Side-chain swaps in a minibinder against a UspA domain-containing protein

The target is a UspA domain-containing protein from Desulfarculaceae.

Target sequence: MIAYKNILYCTDFSEDAEIALHHAVDLARRHGAKLHILHCPHSTMRYMPTETDEGAEPGDVTYASPELLAKITEDLKARYAAKVEGIDVVWVVLAGTPFVEILRYVRENDVDLVVMGMEGASVREDTHYGSTVEQVAKRCPCHVMAIRNPERTYTL

Starting minibinder sequence: RKKLLELVAELLNAARRALKQKYKLPKKLRKKIRKFIKELKEFAKIVENRPEVSLLELAERINALFDESNAIKTGVDAVVWDAEEAEQ

Modelled complex:
């Protein structure tokens, strides 16, 4: 009998990821599993001009700052807290290369199932190295469930 | 404008370190990194020599370079991950 104990749900806030949440929540409830909700901002580095310097100024180039990570964590909780009511949830925000951080987390936290969307919100069209789900599934020591929108027929 | 050149220098250093790291990279990835280095140098010349280009236009271009840097890093990290696992 399969009995999941630690389910990792990875989200980039894409349509596929939002559908995948339903699967992760259902499985966590059925198995009484701990649900780890992970978001991995691959790059938070942006040069953001502002209107304070003759129409633009060099914005803060911030990635992995404690303030940004804390804000992302609060946004993650606000987005999903009502949808995971009654589940033992761990909220995780990790800065870095998404597939690397996911694989590390799996190894370090005895994750036995990864649930994620098949296509991300902003997959680079010219990536010759595959999507995050492909990179994870290829290397993950546990089961991986990749979820796609079943109604998508016009592009994939 | 000085901040943009500092950012370019950081990206150049990272790209050069990727070419020099311990594990051999596939030829296709090495070519992509060298092309990226050329793009960074070209952008730096624009920043230094074209004062008429707005900060908003420069921001769009450097942010595209950040995205490309992340894609390169992902490819390099995959090579490194697989190589380190093989050594265990």
């Amino acid at each position: 009998m399969i009995a999941y104990k630690n389910i990792l749900y990875c989200t980039d806030f894409s349509e596929d990821a939002e559908i995948a949440l339903h699967h992760a929540v259902d499985l966590a409830r059925r198995h009484g599993a701990k649900l780890h909700i992970l978001h991995c901002p691959h790059s938070t580095m942006r040069y953001m001009p502002t209107e304070t310097d003759e129409g633009a100024e060099p914005g803060d180039v911030t990635y992995a700052s404690p303030e940004l990570l804390a804000k992302i964590t609060e946004d993650l909780k606000a987005r999903y807290a009502a949808k995971v009511e009654g589940i033992d949830v761990v909220w995780v925000v990790l800065a870095g290369t998404p597939f690397v951080e996911i694989l590390r987390y799996v190894r370090e936290n005895d994750v036995d199932l990864v649930v994620m969307g098949m296509e991300g919100a902003s997959v680079r069209e010219d990536t010759h190295y595959g999507s995050t789900v492909e990179q994870v599934a290829k290397r993950c020591p546990c089961h991986v469930m990749a979820i796609r929108n079943p109604e998508r027929t016009y592009t994939l | 404008r000085k901040k943009l050149l500092e950012l370019v220098a950081e990206l150049l250093n990272a790209a050069r370190r990727a070419l020099k790291q311990k594990y051999k990279l596939p030829k296709k990835l090495r070519k992509k990194i060298r092309k990226f280095i050329k793009e960074l140098k070209e952008f730096a010349k624009i920043v230094e020599n074209r004062p008429e280009v707005s900060l908003l236009e420069l921001a769009e271009r450097i942010n595209a370079l950040f995205d490309e840097s992340n894609a390169i890093k992902t490819g390099v990290d995959a090579v490194v991950w697989d190589a380190e696992e093989a050594e265990q």

All structures and binding outcomes here are computer predictions, not measurements.

Trial 1 makes the swap Ala59Gly in the binder's third helix and is predicted to strengthen binding. The alanine rests against target Tyr47 and Pro49, whereas the glycine has no lasting contact. Elsewhere, binder Lys3 gains a salt bridge to target Asp60, and binder Lys32 meets target Tyr129. Removing the methyl group may let the binder settle differently, though the local contacts do not explain the gain. This design becomes the running best.

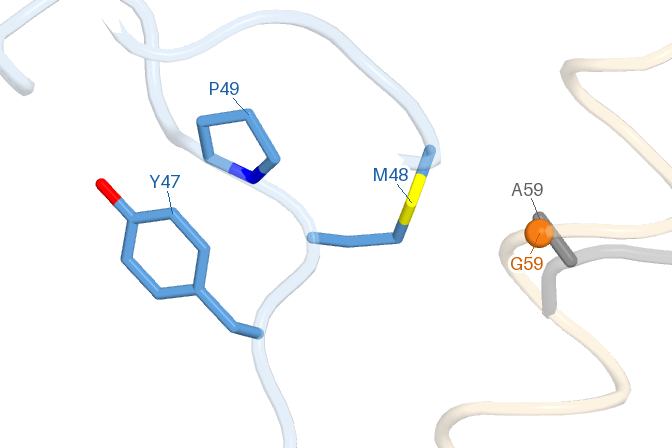
Binder swap Ala59Gly, with the old side chain in gray, the new residue in orange and target Tyr47, Met48 and Pro49 in blue. These views use one predicted model apiece and draw its polar contacts as dashes; the text goes by what most predictions agree on, which may be fewer bonds.

Trial 2, Leu4Thr + Phe66Ile + Ala71Arg, is favored by the calculation over the running best. In the third helix, Phe66 lies against target Arg46 and Val61, while the smaller, branched isoleucine lies against Thr44 and Arg46. Binder Thr4, in the first helix, only grazes target Gly59, and binder Arg71 loses the alanine's faint touch on target Tyr129. A better fit at position 66 is plausible, but no single swap can be credited. All three are carried forward.

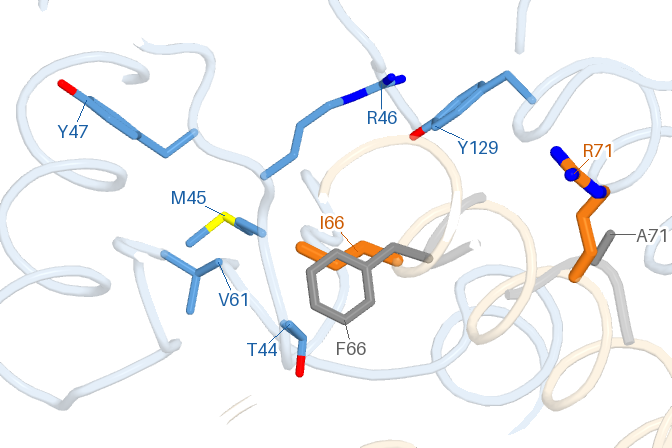
Binder swaps Phe66Ile + Ala71Arg, with target Thr44, Arg46, Val61 and Tyr129.

Trial 3 tests Glu85Tyr near the end of the third helix, and predicted binding is about unchanged. The glutamate forms a salt bridge with target Arg107, while the tyrosine finds no steady partner. Binder Trp81 also leaves that arginine. New contacts, from binder Arg1 to target Glu57 and binder Leu56 to target Pro49, may offset these losses. The swap is not kept.

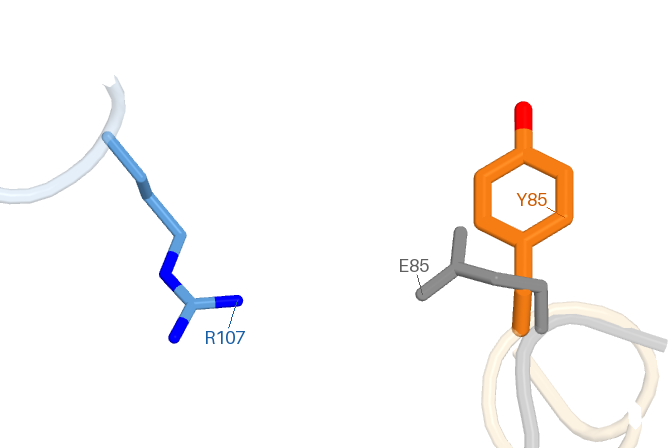
Binder swap Glu85Tyr, with target Arg107.

In trial 4, Leu7Ala in the first helix makes little difference to the calculation. Both side chains reach target Val61, which suggests that the leucine's extra bulk adds little. The salt bridge from binder Asp67 to target Arg46 disappears at no evident cost. The running best keeps Leu7.

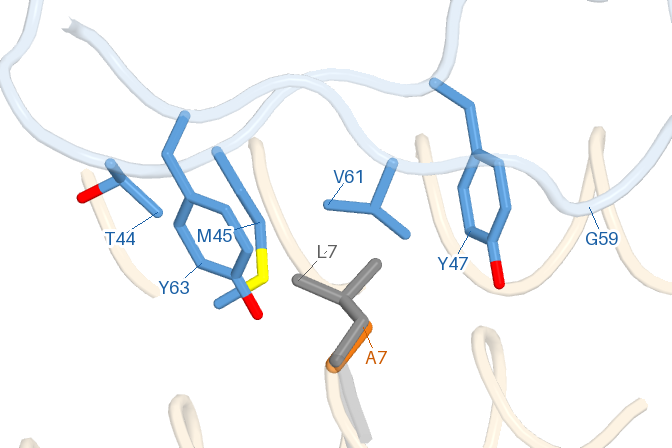
Binder swap Leu7Ala, with target residues including Tyr47, Val61 and Tyr63.

Trial 5 combines Asn63Val + Asn70His + Asp77Ile along the third helix and is predicted to bind far more weakly. Valine cannot make the side-chain hydrogen bond from binder Asn63 to the backbone of target Tyr47. Isoleucine still touches target Thr97 and Phe99, but gives up the aspartate's hydrogen bond to Thr97 and its contact with Val100. Binder His70 stays against target His42 and bonds to the backbone of target Thr44. The binder shifts, and its Lys73 also lets go of target Thr97. The lost polar anchors are a likely cause, although their effects cannot be separated. None of the swaps is kept.

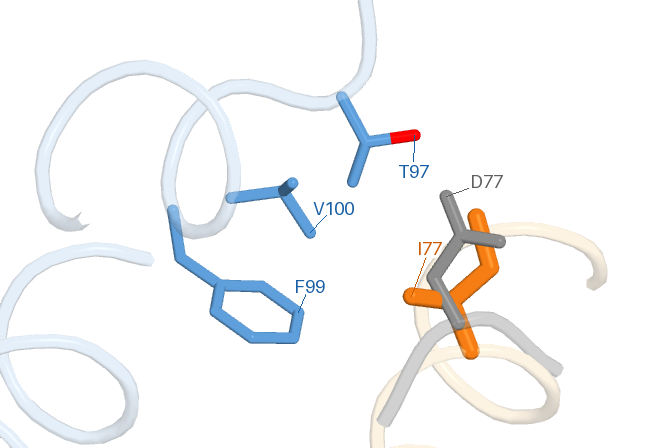
Binder swap Asp77Ile, with target Thr97, Phe99 and Val100.

Trial 6, Ala64Lys, is predicted to bind about as well as the running best. Neither residue at this third-helix position holds a contact with the target, so the added length and positive charge apparently have nothing to act on. Ala64 stays.

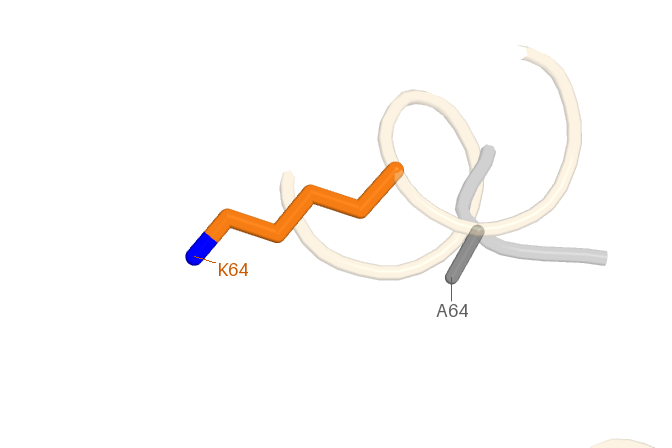
Binder swap Ala64Lys, with no target residue near enough to be drawn.

Trial 7 introduces Ile66Leu + Lys73Gly + Glu85Gln, all in the third helix, and is disfavored by the calculation. Leucine only brushes target Thr44 and Arg46, where isoleucine sits closely. Glycine removes the lysine's hydrogen bond to target Thr97 and may loosen the helix. Neutral glutamine reduces the salt bridge with target Arg107 to a light touch. Since trial 3 tolerates losing that bridge, the other two swaps are the likelier causes. The running best is unchanged.

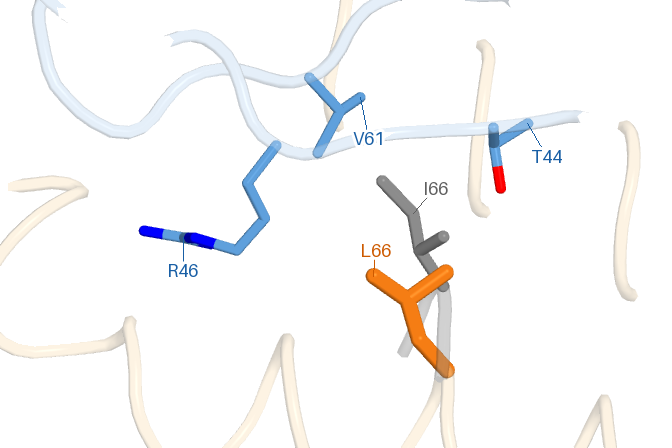
Binder swap Ile66Leu, with target Thr44, Arg46 and Val61.

Trial 8, Leu7Ala + Glu10Asp + Asp82Glu, is predicted to weaken binding. In the first helix, Ala7 still meets target Val61, and Asp10 keeps the hydrogen bond to target Tyr63 but loses the glutamate's packing against it. In the third helix, Glu82 preserves the salt bridge to target Arg139 and also leans on that residue. These modest changes do not clearly explain the decline. Leu7Ala is neutral alone, which points to the altered acid lengths or to the combination. The set is dropped.

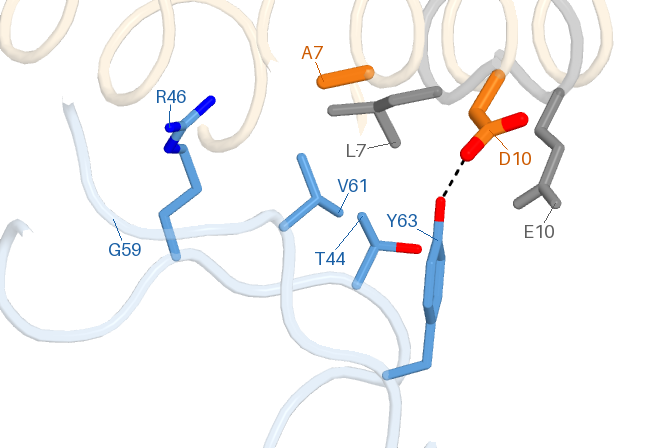
Binder swaps Leu7Ala + Glu10Asp, with target residues including Val61 and Tyr63.

With Trp81Ile in the third helix, trial 9 is predicted to bind more weakly. The broad tryptophan ring spans target Val100, Leu103, Arg107 and Arg139, whereas isoleucine reaches only Phe99 and Val100. Other contacts fade too, including that of binder Ile66 with target Arg46. An aromatic face can lie against both aliphatic side chains and arginines, so this patch seems to need size and flatness as well as hydrophobicity. Trp81 is retained.

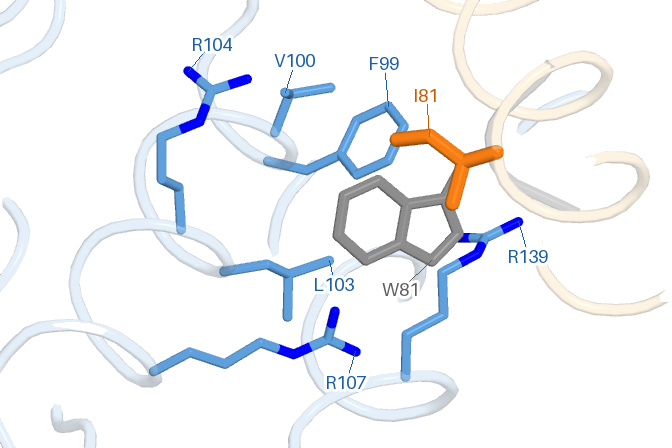
Binder swap Trp81Ile, with target Phe99, Val100, Leu103, Arg107 and Arg139.

Trial 10 makes Leu56Ile in the third helix, and the calculation shows no clear preference. The leucine skims target Pro49, while the isoleucine rests against target Glu51, and binder Lys28 picks up target His128. These contacts appear to be worth little overall, and the running best keeps Leu56.

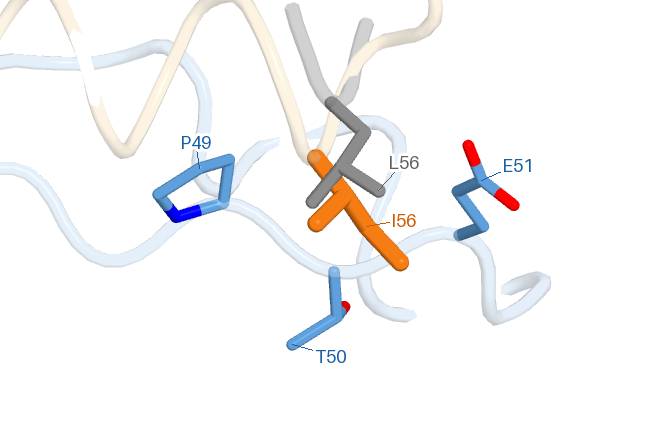
Binder swap Leu56Ile, with target Pro49, Thr50 and Glu51.

In trial 11, Glu10Ala leaves predicted binding about level. The glutamate lies against target Tyr63 and hydrogen-bonds to it, while alanine scarcely reaches it. That bond therefore seems dispensable, perhaps because water can satisfy the same groups. The swap is not carried forward.

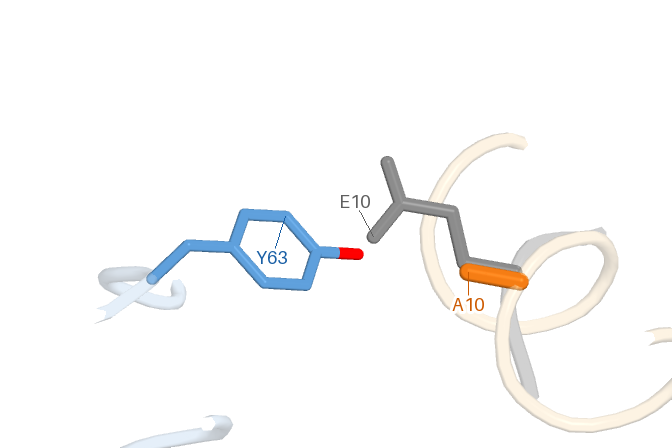
Binder swap Glu10Ala, with target Tyr63.

Trial 12, Gly59Ala, restores the starting residue and has no appreciable effect on predicted binding. Glycine is only just in reach of target Pro49, whereas alanine again sits against target Tyr47 and Pro49. The advantage of glycine in trial 1 thus appears to depend on the surrounding sequence, which trial 2 has since altered. Gly59 remains in the running best.

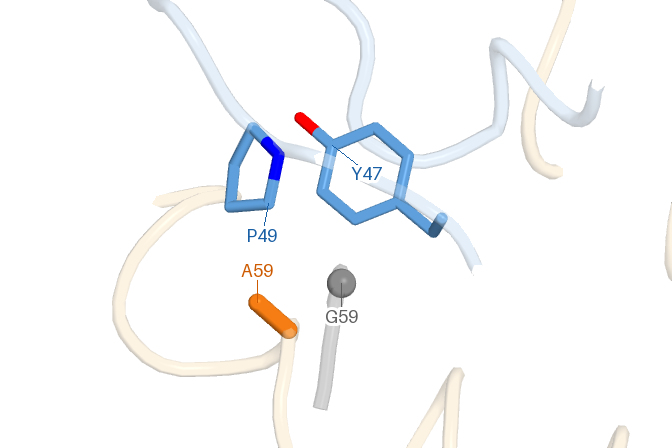
Binder swap Gly59Ala, with target Tyr47 and Pro49.

Trial 13 tests Leu7Phe, which is neither favored nor disfavored by the calculation. The ring keeps the leucine's contact with target Val61 and extends to Thr44 and Tyr63, while binder Glu10 stops packing against that tyrosine. With alanine, leucine and phenylalanine all faring alike, side-chain size seems to matter little at binder position 7. Leu7 stays.

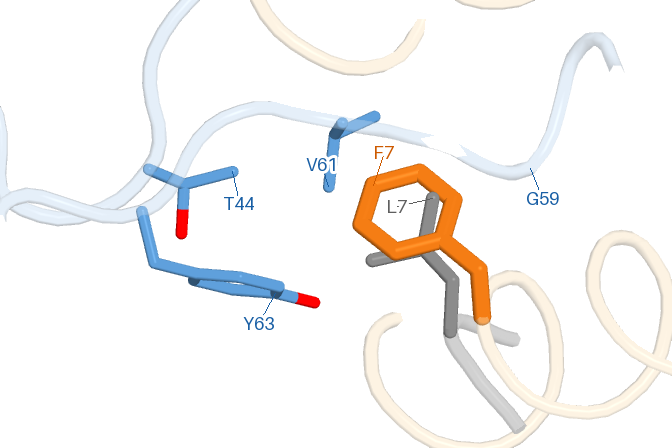
Binder swap Leu7Phe, with target Thr44, Gly59, Val61 and Tyr63.

Trial 14 makes Lys3Thr in the first helix and is predicted to bind more tightly. The lysine forms a salt bridge with target Asp60, and the threonine has no persistent contact, so the contacts do not account for the gain. One possibility is that releasing this pairing lets the rest of the binder sit more comfortably. The design with Thr3 becomes the running best.

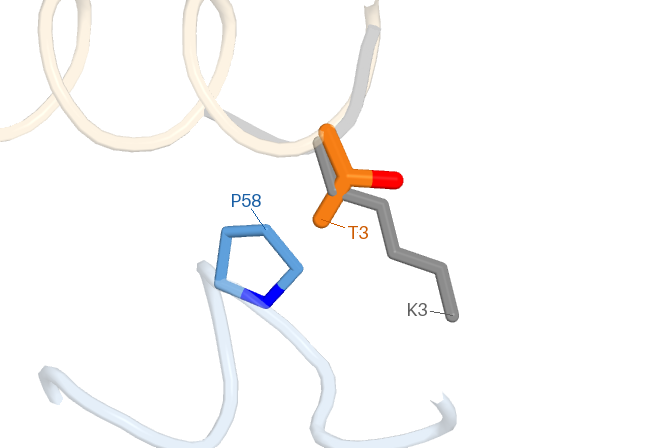
Binder swap Lys3Thr, with target Pro58 and the old binder laid onto the new pose.

Trial 15, Glu10Ile + Ile66Phe + Asp77Met, is predicted to weaken binding relative to this new running best. The binder shifts, and both Ile10 and Phe66 meet target Met45, with position 66 leaving target Thr44 and Arg46. Methionine covers target Thr97, Phe99 and Val100 as the aspartate does, but lacks its hydrogen bond to Thr97. Binder Lys73 loses its bond there too. The new nonpolar contacts seem unable to repay these losses, and the swaps are discarded.

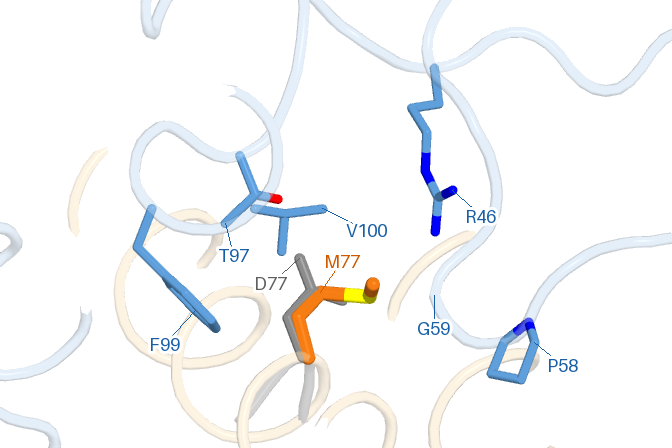
Binder swap Asp77Met, with target residues including Thr97, Phe99 and Val100 and the old binder laid onto the new pose.

In trial 16, Asp77Pro is strongly disfavored by the calculation. The aspartate hydrogen-bonds to target Thr97 and nestles against Phe99 and Val100. The proline variant cannot be placed reliably on the target, so its contacts are unknown. Proline lacks a backbone amide hydrogen and tends to kink helices, so it may disturb the third helix as well as remove a polar anchor. Asp77 stays.

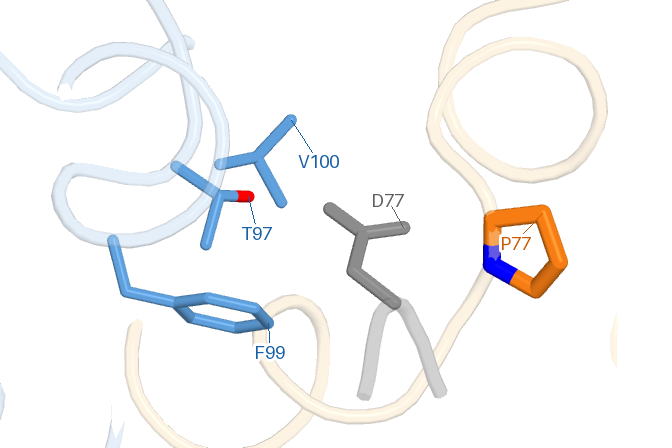
Binder swap Asp77Pro, with the variant laid onto the earlier design's pose beside target Thr97, Phe99 and Val100.

Trial 17 combines Lys28Glu + Thr74Asp + Asp77Glu and is predicted to bind more weakly. Position 28, in the binder's second helix, has no stable contact either way. Binder Asp74 gains a hydrogen bond to target His42 but loses the threonine's contact with target Phe99. Binder Glu77 keeps the aspartate's charge and packing partners, yet neither it nor binder Lys73 bonds to target Thr97. This suggests that reach matters at position 77, though the swap at 74 may share the blame. Nothing is carried forward.

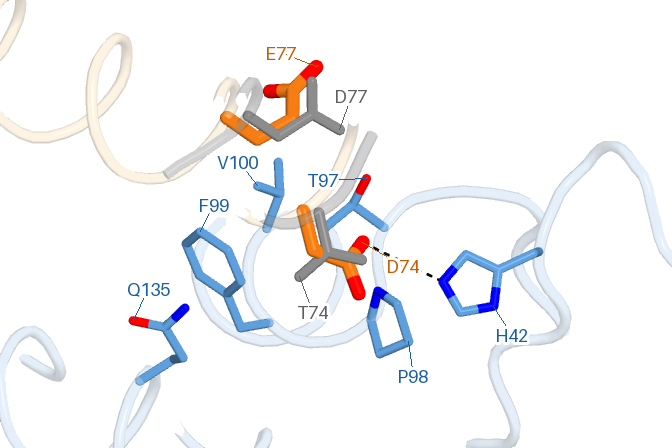
Binder swaps Thr74Asp + Asp77Glu, with target residues including His42, Thr97, Phe99 and Val100.

Trial 18, Leu29Trp + Gly75His + Asp77Tyr, is disfavored by the calculation. Leu29 in the second helix rests on target Tyr129, and Gly75 in the third grazes it, but neither bulkier replacement holds a target contact. Binder Tyr77 still lies against target Thr97, Phe99 and Val100. However, the hydrogen bonds from binder positions 73 and 77 to Thr97 are gone again, and binder Trp81 leaves target Val100. Crowding by the tyrosine may contribute, but it is not tested alone. The running best stands.

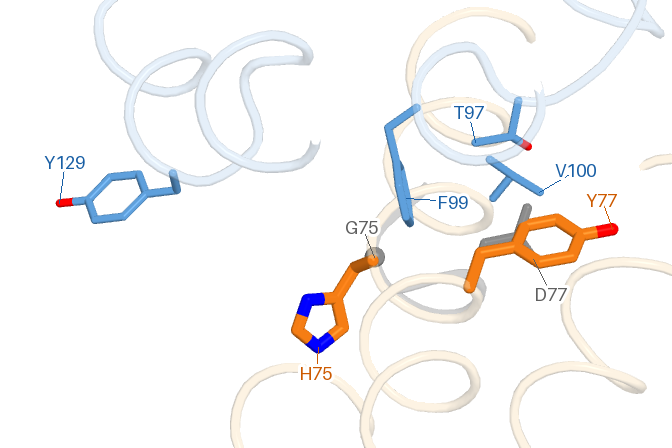
Binder swaps Gly75His + Asp77Tyr, with target Thr97, Phe99, Val100 and Tyr129.

The best design overall comes from trial 14 and carries Lys3Thr + Leu4Thr + Ala59Gly + Phe66Ile + Ala71Arg. It is predicted to bind far more tightly than the starting design, and its interface is modelled with confidence.

Final minibinder sequence: RKTTLELVAELLNAARRALKQKYKLPKKLRKKIRKFIKELKEFAKIVENRPEVSLLELGERINALIDESNRIKTGVDAVVWDAEEAEQ

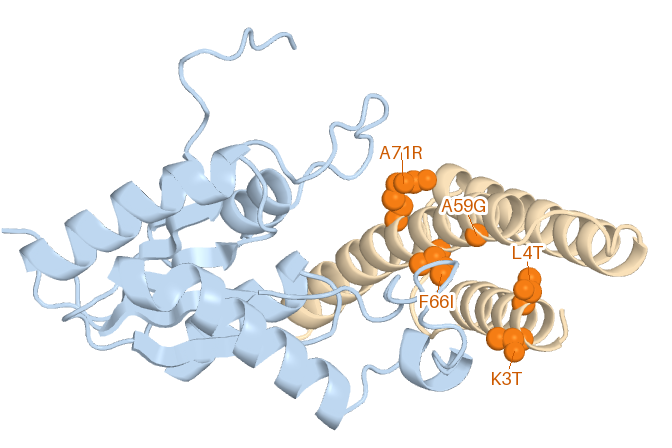
The whole final complex, with the target in pale blue, the binder in pale orange and the side chains that differ from the start as orange spheres.

The predictions favor a binder whose third helix carries the interface. They prefer a large aromatic side chain at position 81, where tryptophan covers target Val100, Leu103, Arg107 and Arg139. They also favor a short hydrogen-bonding side chain at 77, where aspartate joins binder Lys73 in holding target Thr97, while binder Thr74 and Ala78 lie against target Phe99. Every design that replaces Asp77 is predicted to bind more weakly, although only proline is tested alone.

Earlier in that helix, the favored design sets branched Ile66 against target Thr44 and Arg46. Polar binder residues flank it, with Asn63 bonding to target Arg46 and Asn70 to the backbone of target Thr44. At the far end, binder Asp82 and Glu85 pair with target Arg139 and Arg107 respectively, though the latter bridge appears dispensable. From the second helix, Leu29 adds a nonpolar contact with target Tyr129. Binder Arg71 sits near the like charge of target Arg124 and has no demonstrated benefit of its own.

Binder positions 7, 10, 56 and 64 tolerate the single swaps tried, position 59 accepts glycine or alanine in the later background, and threonine is favored over a salt-bridging lysine at 3. The predictions argue against putting proline at 77, shrinking Trp81 to an aliphatic residue, and making combinations of swaps that give up the hydrogen bonds to target Thr97, even when the surrounding packing survives.